# Side-Chain Choices in a Minibinder Against a Response Regulator Transcription Factor

A phenylalanine on a short helix is the most distinctive feature of this target site. Around its aromatic ring lie other greasy residues. Polar and charged groups sit at the edges: a lysine in one loop, an aspartate in another, and a glutamate further along the helix.

The target is a response regulator transcription factor from an Anaerolineae bacterium, and the binder is a 90-residue helical minibinder. Every structure and effect described here is computed, not measured: each verdict rests on how a structure prediction model rates the interface. Whether any design really binds is unknown.

Target sequence: MTDIFIISEYLMFGHGLESLLTEEKELNVVGHEKDFDLALEKIRKLQPDVVVVFGNASDKAYLSIMSILEAKPNTQIIGVSVQDNTCYTYRATRWNALDVSDLVNAIKGDSTVELKYVC

Starting binder sequence: MSLKEELARRYGGLTPEEAKEKAEEEVKKVLEAVIEEFKKGKNYRAFERRLKFLRRLAEHALKRPGLTPETYRDYVLEFLEVIEKIKKGV

Here is the predicted structure of the unmutated complex.
Amino acid sequence: MTDIFIISEYLMFGHGLESLLTEEKELNVVGHEKDFDLALEKIRKLQPDVVVVFGNASDKAYLSIMSILEAKPNTQIIGVSVQDNTCYTYRATRWNALDVSDLVNAIKGDSTVELKYVC
Amino acid sequence: MSLKEELARRYGGLTPEEAKEKAEEEVKKVLEAVIEEFKKGKNYRAFERRLKFLRRLAEHALKRPGLTPETYRDYVLEFLEVIEKIKKGV
């Protein structure tokens, strides 16, 4: 069971998304809010596995992503654009750099190719 | 239950008139966003796919009549009608 919180700029389409996701047995929509501050308050309490942000892309979207990650660091955030087919997936990996070499190694990566996921 | 009471229940803190205006504004904003994106790239396939996606969300909103005020239902139906005309006019 995957807990999903929806932040939607549009009330009608947000309800449509909630209804569509509720038809999936493995998914559990735990909340839906338009107001971003109220959404953050609920995310801190509900600790969802996934946060879906539905609306228009903007520079403010980056501020929203960091605020959501501060509320639940391990949540997956999926940005769904209303105007086109572009989706973004955000997932933070939190780790400690005990030495400069840790940072250098993280920047270099390894020989394994990491696949980029698209919605 | 009256339409006024249903809209107030659904939109918490808004009068029925405010809820109706918000619904109209949202539909207009969504259609404008989709049309503006089409104007930028003139990509008919992407435009059609986006309209199909939005149509599906609108249809799912109608499946929950207790959550969709009667006024929203009218605008959802108008939205679906507009989408069909756009598809036929392309």

The phenylalanine is target Phe13. Its helix also offers Leu11, Met12, His15, Gly16, Leu17, Glu18, Ser19 and Leu20. Target Phe54 and Val80 extend the greasy surface, while Tyr10, Lys34 and the loop from Val82 to Asn85 form the rim. In the starting design, binder helices 2, 3 and 4 all reach Phe13, through Val30, Leu54, Leu57 and Phe79. Each mutant below is compared with the current lead, which at first is this starting design.

## 1. p.Glu37Gln and p.Arg64Lys

Binder Glu37, on helix 2, lies against target Gln83 and Asp84, with its negative charge close to that of Asp84. Binder Arg64, in a loop, forms a salt bridge with target Glu18 and touches Ser19.

The mutant is predicted to be neutral, and the lead stays unchanged. Gln37 still rests on Gln83 and Asp84, and Lys64 still touches Ser19 but loses the salt bridge. Elsewhere, binder Glu26 loses its contact with Leu11. Relief of the repulsion near Asp84 may offset the lost salt bridge.

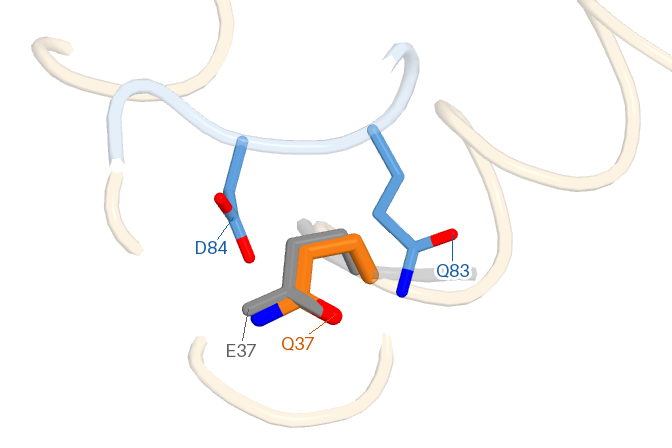
Close-up of p.Glu37Gln, with the old side chain in gray, the new one in orange and target Gln83 and Asp84 in blue. These views use one predicted model apiece and draw its polar contacts as dashes; a bond that most other predictions lack is treated as absent in the text.

## 2. p.Glu37Asn, p.Arg50His, p.Leu57Trp and p.Ala61Thr

Glu37 has the contacts just described. Binder Arg50, on helix 3, hydrogen-bonds through its side chain to the backbone of target Ser81 and Asp84 and to Asn85, and lies along Val82, Gln83 and Asp84. Leu57 fills the space by target Phe13, Leu17 and Phe54, and Ala61 grazes Met12 and Gly16.

This mutant comes out behind in the prediction and is not carried forward. The complex cannot be modelled with confidence, so the new contacts are unknown. Tryptophan may be too large for the place leucine occupies at position 57, but the four mutations are not separated.

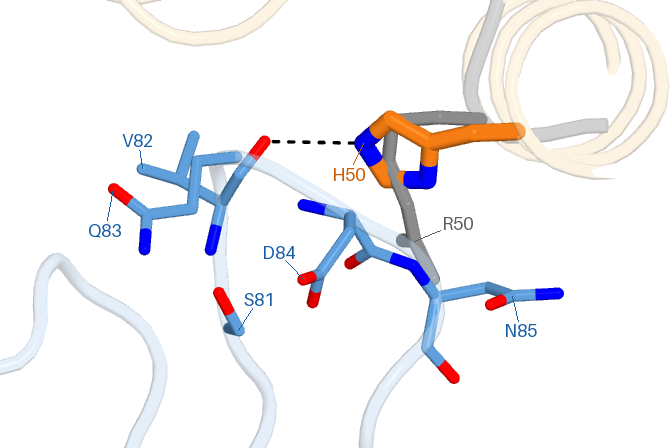
Close-up of p.Arg50His beside the target loop residues Val82, Gln83, Asp84 and Asn85.

## 3. p.Tyr11Phe and p.His60Asn

Binder Tyr11, on helix 1, sits against target Leu11. Binder His60, on helix 3, covers Gly16 and Leu20, and its backbone hydrogen-bonds to Ser19.

The pair is predicted to be neutral, so the lead remains the starting design. Phe11 keeps the contact with Leu11, and Asn60 keeps all the contacts of His60, including the one made by its backbone. Binder Ala61 also comes to rest on His15. Neither the tyrosine hydroxyl nor the histidine ring appears to be essential here.

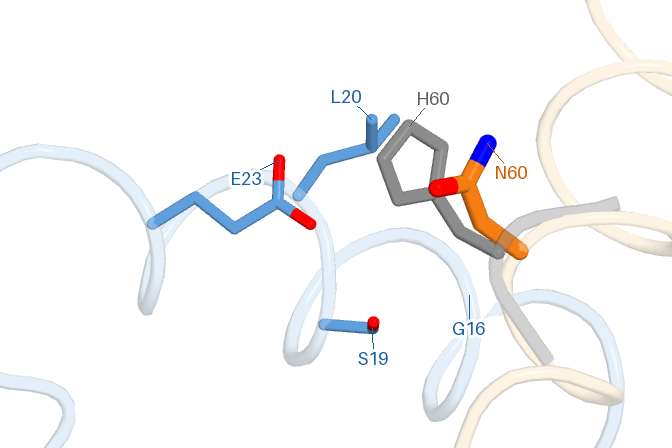
Close-up of p.His60Asn, with target Gly16, Ser19 and Leu20 nearby.

## 4. p.Arg10Ser and p.His60Leu

Binder Arg10, on helix 1, has no lasting contact with the target. His60 again covers Gly16 and Leu20 and hydrogen-bonds to Ser19 through its backbone.

No real change is expected, and the lead is kept. Ser10 grazes Leu11 and His15. Leu60 still covers Gly16 and Leu20, but the backbone hydrogen bond to Ser19 disappears. Binder Leu57 gains a contact with Gly16, while Val76 loses Met12. A greasy side chain seems as acceptable as a polar one beside Gly16 and Leu20.

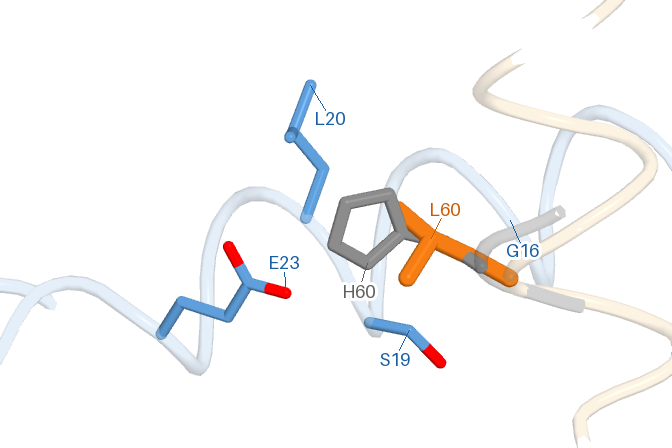
Close-up of p.His60Leu, with target Gly16, Ser19 and Leu20 nearby.

## 5. p.Glu26Ala and p.Arg73Leu

Binder Glu26, on helix 2, touches target Tyr10 and Leu11, hydrogen-bonds through its side chain to the backbone of Leu11, and forms a salt bridge with Lys34. Binder Arg73, on helix 4, has no lasting contact.

The mutant comes out far ahead in the prediction and becomes the current lead. Neither new side chain has a lasting contact with the target; instead, the whole binder shifts. Binder Ala58 and Leu62 now meet Met12, and Ala61 meets His15. In exchange, Tyr11 leaves Leu11, Val27 leaves Met12, and Lys22 moves away from the like-charged Lys34. The gain probably comes from the new pose, though the contacts do not show which mutation causes the shift.

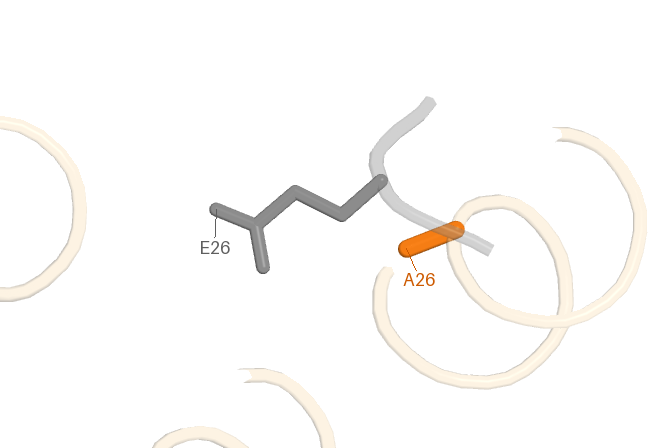
Close-up of p.Glu26Ala, with the old binder laid onto the new pose and no target residue near enough to be drawn.

## 6. p.Ala61Lys and p.Glu81Gln

In the current lead, binder Ala61 nestles against target Met12 and His15. Binder Glu81, on helix 4, only brushes Tyr10.

This mutant is predicted to be strongly deleterious and is dropped. The model gives no trustworthy placement, so the new contacts cannot be read. A long, charged lysine probably suits the small space beside Met12 poorly, although p.Glu81Gln is not tested apart from it.

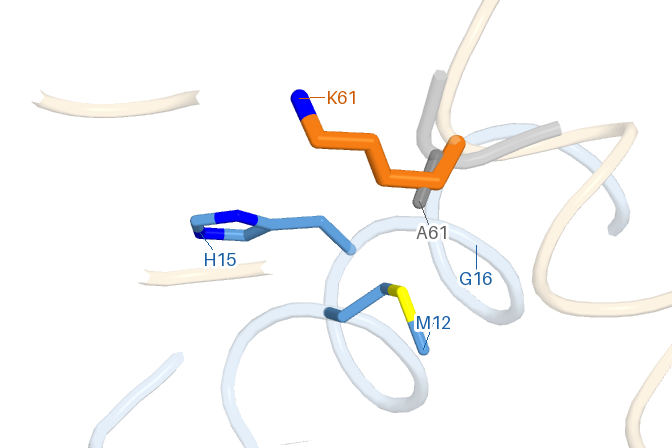
Close-up of p.Ala61Lys at target Met12, His15 and Gly16.

## 7. p.Arg50Asn and p.Phe79Val

In the lead, the Arg50 side chain hydrogen-bonds to the backbone of target Asp84 and to Asn85, and also lies against Asp84. Binder Phe79, on helix 4, presses on Met12 and Phe13.

The pair falls far behind in the prediction, and the lead stands. Asn50 hydrogen-bonds to the backbone of target Val82 and still touches Asp84. Val79 keeps Met12 but no longer reaches Phe13. Binder Leu62 also loses Met12, and Arg64 loses its hydrogen bond to the backbone of His15. Valine's smaller, non-aromatic side chain probably fills the space by Phe13 less well.

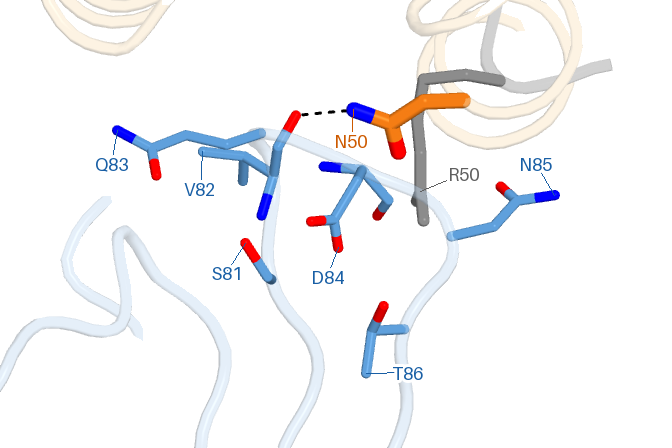
Close-up of p.Arg50Asn beside target Val82, Asp84 and Asn85.

## 8. p.Phe53Leu, p.Glu78Ala, p.Glu81Asp and p.Lys85Glu

Binder Phe53, on helix 3, rests on target Phe54 and Val80. On helix 4, Glu78 touches Tyr10 and Leu11 and hydrogen-bonds through its side chain to the backbone of Leu11 and Met12. Glu81 brushes Tyr10, while Lys85 hydrogen-bonds to Tyr10 and lies against Gln83.

Together these mutations are expected to hurt, and none is kept. Leu53 only skims Val80. Ala78 makes slight contact with Tyr10, Met12 and Phe13, Asp81 has no lasting contact, and Glu85 grazes Tyr10, Asn56 and Gln83. One likely cost is at position 78, where alanine has no polar group to replace the side-chain hydrogen bonds.

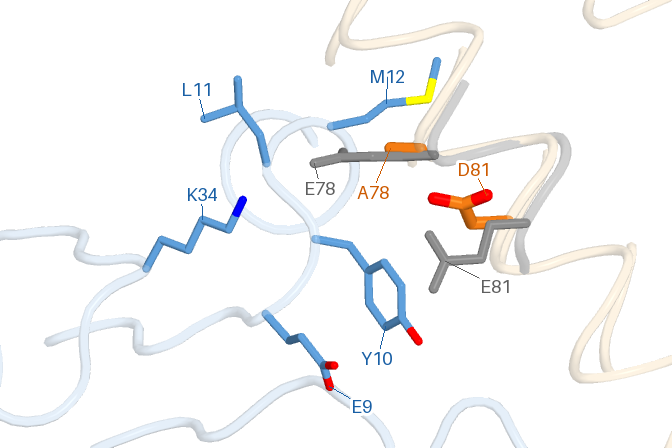
Close-up of p.Glu78Ala and p.Glu81Asp near target Tyr10, Leu11, Met12 and Lys34.

## 9. p.Arg50Lys, p.Arg56Val, p.Glu78Met and p.Lys85His

Arg50, Glu78 and Lys85 have the contacts already described for the lead. Binder Arg56, on helix 3, lies against target Leu20.

The mutant comes out behind, and the lead does not change. Lys50 hydrogen-bonds to the backbone of Ser81 and Asp84 and touches Val82 and Asp84. Val56 barely reaches Leu20, and His85 makes only light contact with Tyr10 and Asn56. Met78 covers Tyr10, Leu11 and Met12. Elsewhere, binder Arg64 loses its hydrogen bond to Ser19, and Tyr75 loses Leu11. Methionine adds greasy contact at position 78 but cannot replace glutamate's hydrogen bonds, which may contribute to the drop.

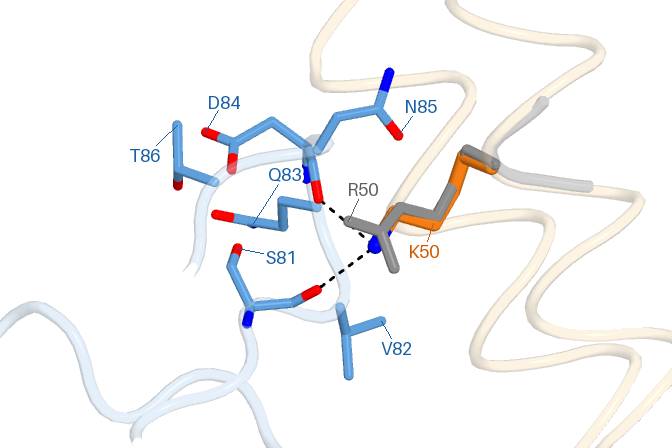
Close-up of p.Arg50Lys beside target Ser81, Val82, Asp84 and Asn85.

## 10. p.Arg50Leu and p.Tyr75Asn

Arg50 again serves target Asp84 and Asn85. Binder Tyr75, on helix 4, spreads over Leu11, Met12 and His15 and hydrogen-bonds to His15.

The prediction is strongly unfavorable, and both mutations are discarded. Leu50 touches Val82 and Asn85 but makes no hydrogen bond. Asn75 keeps only Met12. Binder Arg64 loses its salt bridge with Glu18 and its hydrogen bond to the backbone of His15, and Phe53 loses Val80. New contacts from His60 to Ser19 and from Glu78 to Met12 do not make up the difference. The loss of tyrosine's broad aromatic surface is a plausible part of the cost.

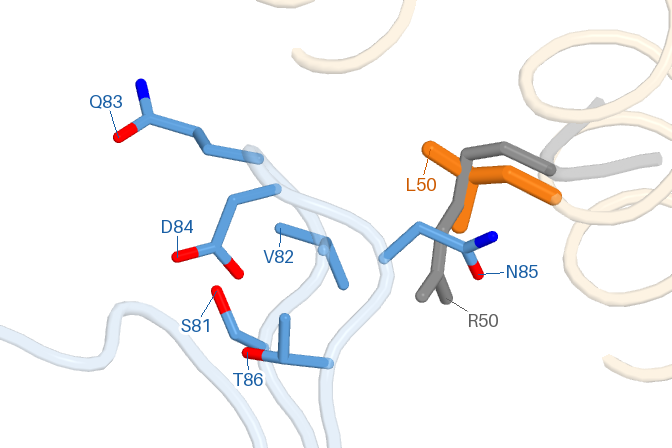
Close-up of p.Arg50Leu beside target Val82, Asp84 and Asn85.

## 11. p.Arg50Lys and p.Glu78Asn

Arg50 and Glu78 both hydrogen-bond to the target's backbone in the lead, Arg50 at Asp84 and Glu78 at Leu11 and Met12.

This mutant is predicted to be neutral, so the lead is retained. Lys50 hydrogen-bonds to the backbone of Ser81 and Asp84 and touches Asp84 and Asn85. Asn78 keeps both backbone hydrogen bonds and lies against Tyr10 and Met12. Binder Leu57 gains Gly16 and Glu81 gains Tyr10, while Phe53 loses Val80. Both replacements keep polar groups able to hydrogen-bond, which probably explains why they are tolerated.

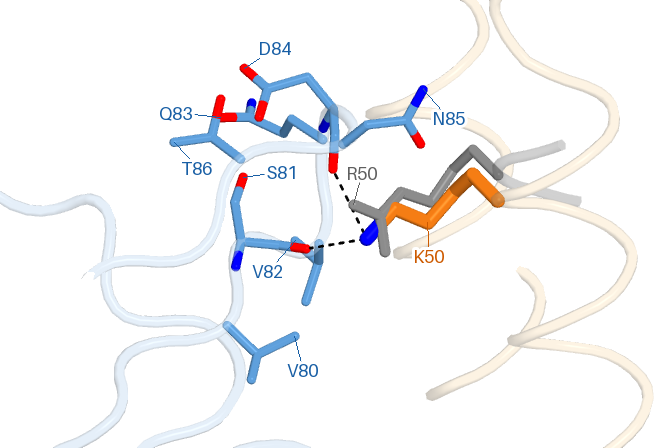
Close-up of p.Arg50Lys beside target Ser81, Val82, Asp84 and Asn85.

## 12. p.Phe53Leu and p.Glu78Gln

Phe53 rests on target Phe54 and Val80. Glu78 touches Tyr10 and Leu11 and hydrogen-bonds to the backbone of Leu11 and Met12.

The two mutations together make no appreciable difference in the prediction, and the lead stays in place. Leu53 only skims Val80, while Gln78 keeps Tyr10 and both backbone hydrogen bonds. Binder Glu81 gains Tyr10, but Ala61 loses His15, Arg64 loses its hydrogen bond to Ser19, and Tyr75 loses Leu11. Glutamine's polar amide seems able to do glutamate's work without the charge.

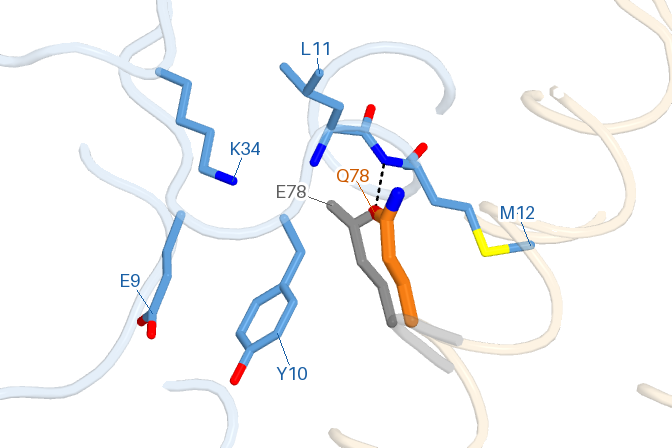
Close-up of p.Glu78Gln near target Tyr10, Leu11, Met12 and Lys34.

## 13. p.Arg10Lys, p.Arg50Lys, p.Glu78Asp and p.Ile86Pro

Arg10 has no lasting contact, and Arg50 and Glu78 have the roles described above. Binder Ile86, near the end of helix 4, grazes target Val82 and Gln83.

The set is predicted to be strongly deleterious and goes no further. No reliable arrangement emerges, so the contacts are unknown. Proline often disturbs helices, so p.Ile86Pro is one suspect, but p.Glu78Asp cannot be excluded.

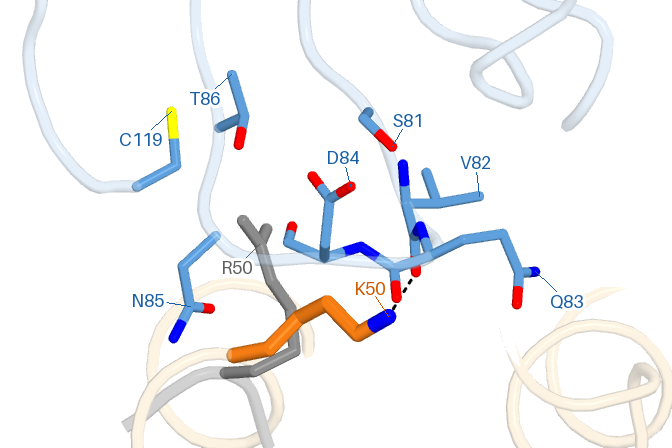
Close-up of p.Arg50Lys beside target Ser81, Val82, Asp84 and Asn85.

## 14. p.Leu57Lys, p.Leu62Phe, p.Arg64Glu and p.Glu78Asp

Leu57 sits among target Phe13, Leu17 and Phe54, and Leu62 rests on Met12. Arg64 forms a salt bridge with Glu18, hydrogen-bonds to Ser19 and to the backbone of His15, and lies against His15. Glu78 keeps its usual contacts.

This mutant comes out far behind, leaving the lead as it was. The model does not settle on a dependable pose. Lysine at position 57 would bring a charge into greasy surroundings, a probable but unisolated cause.

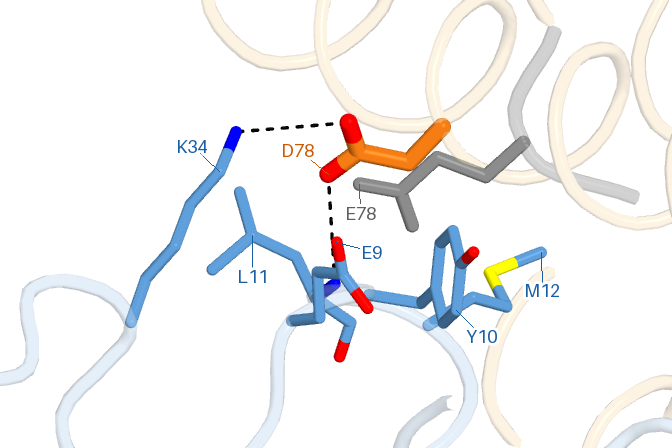
Close-up of p.Glu78Asp near target Tyr10, Leu11, Met12 and Lys34.

## 15. p.Ala46Pro and p.Ala61Lys

Binder Ala46, on helix 3, grazes target Asn85. Ala61 rests on Met12 and His15.

The pair is expected to hurt badly and is rejected. Again the modelled complex is too uncertain to show contacts. Lysine's size and charge at position 61 may be to blame, as may proline within a helix.

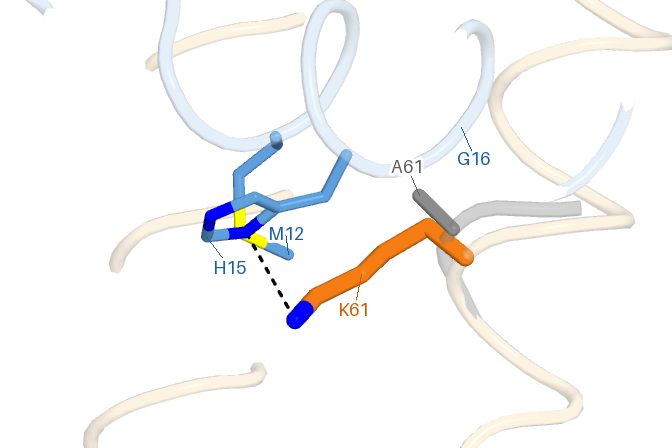
Close-up of p.Ala61Lys at target Met12, His15 and Gly16.

## 16. p.Arg50Thr, p.Leu54Tyr, p.Arg64Ser and p.Glu78Tyr

Arg50, Arg64 and Glu78 have the contacts given above. Binder Leu54, on helix 3, rests on target Phe13.

The mutant is predicted to be deleterious, and the lead persists. The pose shifts. Thr50 touches only Asp84, and Ser64 merely grazes Ser19. Tyr54 covers Phe13, Phe54 and Val82 and hydrogen-bonds to the backbone of Ser81. Tyr78 covers Tyr10, Phe13 and Val82 and hydrogen-bonds to the backbone of Val82. Binder His60 and Leu67 also gain contacts, but Phe53 loses Phe54 and Val80, and Arg56 loses Leu20. The loss of two positive charges near Asp84 and Glu18 may outweigh the added aromatic contact.

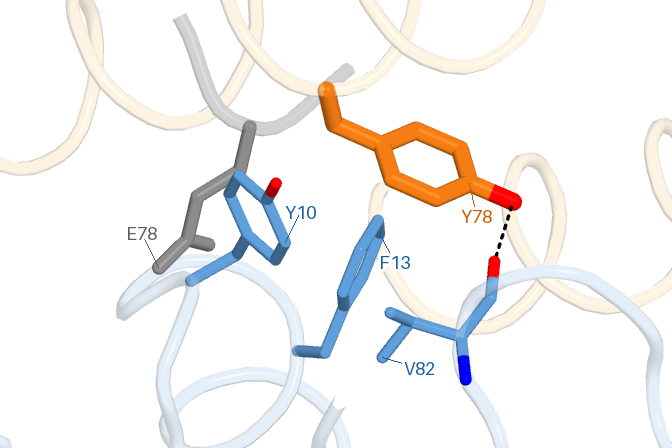
Close-up of p.Glu78Tyr near target Tyr10, Phe13 and Val82, with the old binder laid onto the new pose.

## 17. p.Arg50Lys and p.Asp74Glu

Arg50 hydrogen-bonds to Asn85 and to the backbone of Asp84. Binder Asp74, on helix 4, has no lasting contact with the target.

The pair is predicted to be beneficial and becomes the current lead. Lys50 hydrogen-bonds to the backbone of Ser81 and Asp84 and touches Asp84 and Asn85. Glu74 now lies against Leu11 and forms a salt bridge with target Lys34. Binder Leu57 also gains Gly16. Glutamate is longer than aspartate but carries the same charge, which probably lets it reach Lys34.

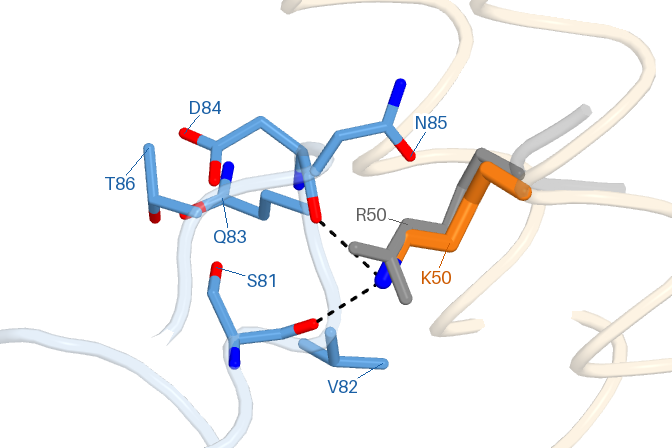
Close-up of p.Arg50Lys beside target Ser81, Val82, Asp84 and Asn85.

## 18. p.Ala46Phe, p.Ala61Pro, p.Val82Trp and p.Lys85Gln

In the new lead, the backbone of binder Ala46 hydrogen-bonds to target Asn85, and Ala61 rests on Met12 and His15. Binder Val82, on helix 4, touches target Tyr10, Phe13 and Val82, and Lys85 hydrogen-bonds to Tyr10.

The combination is predicted to be strongly deleterious and is set aside. Its pose is too uncertain for contacts to be assigned. Proline within helix 3 is a likely source of trouble, though the bulky aromatics may also contribute.

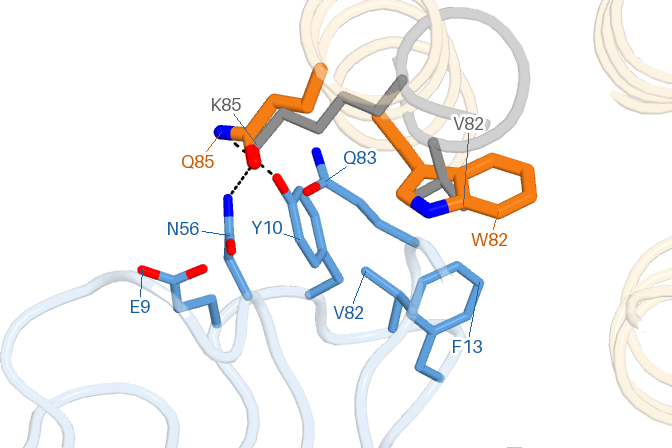
Close-up of p.Val82Trp and p.Lys85Gln near target Tyr10, Phe13, Val82 and Gln83.

## 19. p.Glu48Lys, p.His60Ala, p.Glu78Asn and p.Ile86Val

Binder Glu48, on helix 3, has no lasting contact. His60 covers target Gly16, Ser19 and Leu20. Glu78 touches Tyr10 and Leu11, hydrogen-bonds to the backbone of Leu11 and Met12, and forms a salt bridge with Lys34. Ile86 rests on Gln83.

The mutant comes out ahead in the prediction and replaces the lead. Lys48 still has no lasting contact, Ala60 keeps Gly16 and Leu20, and Val86 only grazes Val82 and Gln83. Asn78 touches Tyr10 and Met12 and keeps both backbone hydrogen bonds, but not the salt bridge. Binder Glu81 now touches and hydrogen-bonds to Tyr10, and Lys85 gains Val82, while Phe53 loses Phe54. The contacts do not show which mutation matters most.

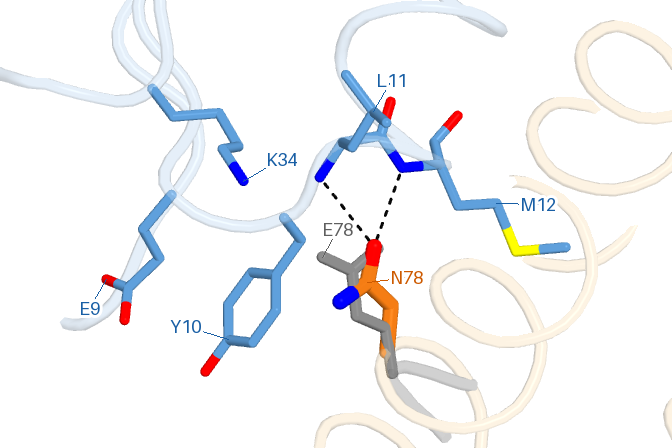
Close-up of p.Glu78Asn near target Tyr10, Leu11, Met12 and Lys34.

## The overall best design

The last mutant is the overall best, predicted to be far ahead of the starting design, with a confidently modelled interface. It carries p.Glu26Ala, p.Glu48Lys, p.Arg50Lys, p.His60Ala, p.Arg73Leu, p.Asp74Glu, p.Glu78Asn and p.Ile86Val.

Final binder sequence: MSLKEELARRYGGLTPEEAKEKAEEAVKKVLEAVIEEFKKGKNYRAFKRKLKFLRRLAEAALKRPGLTPETYLEYVLNFLEVIEKVKKGV

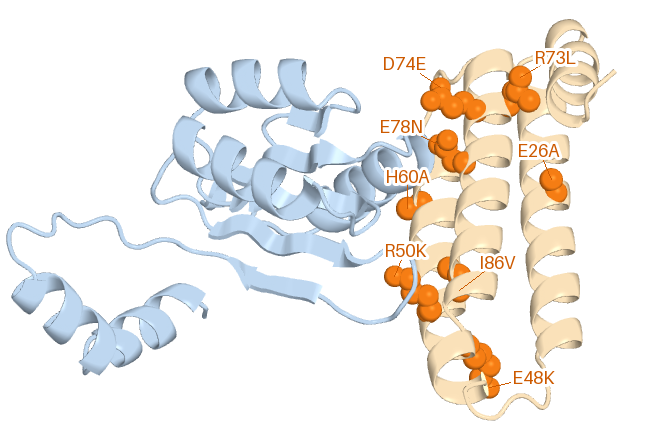
The whole final complex, with the target in pale blue, the binder in pale orange and the side chains that differ from the start as orange spheres.

## What this target wants from a binder

The predictions favor an interface carried by binder helices 3 and 4 and the loop between them. At its center, target Phe13 is met by greasy side chains: Leu54, Leu57, Phe79 and Val82. Leucine is the safest choice at 57, since the mutants with tryptophan or lysine there both fare worse. Phenylalanine is favored at 79, but valine was tried only alongside another mutation. Position 53 is more forgiving, as leucine is tolerated in one pairing.

Position 61 calls for a small residue against Met12 and His15. Every mutant with threonine, lysine or proline there falls behind, always in company with other mutations. Position 60 is flexible: asparagine and leucine are tolerated, and alanine is part of the best design.

At the rim, position 50 favors a long, positively charged side chain near Asp84. Lysine can replace arginine, while the mutants with histidine, asparagine, leucine or threonine all do worse. Position 64 favors arginine beside Glu18, although lysine is tolerated in the starting pose. Glutamate at 74 suits Lys34, and tyrosine at 75 suits Leu11, Met12 and His15. At 78, asparagine and glutamine keep the hydrogen bonds to the target's backbone; alanine, methionine, tyrosine and aspartate appear only in mutants that lose ground. Lysine at 85 serves Tyr10.

The predictions advise against placing charge in the greasy center, bulk at position 61, or proline within the contacting helices. Because most mutations were tested together, these are preferences to test one at a time, not settled rules.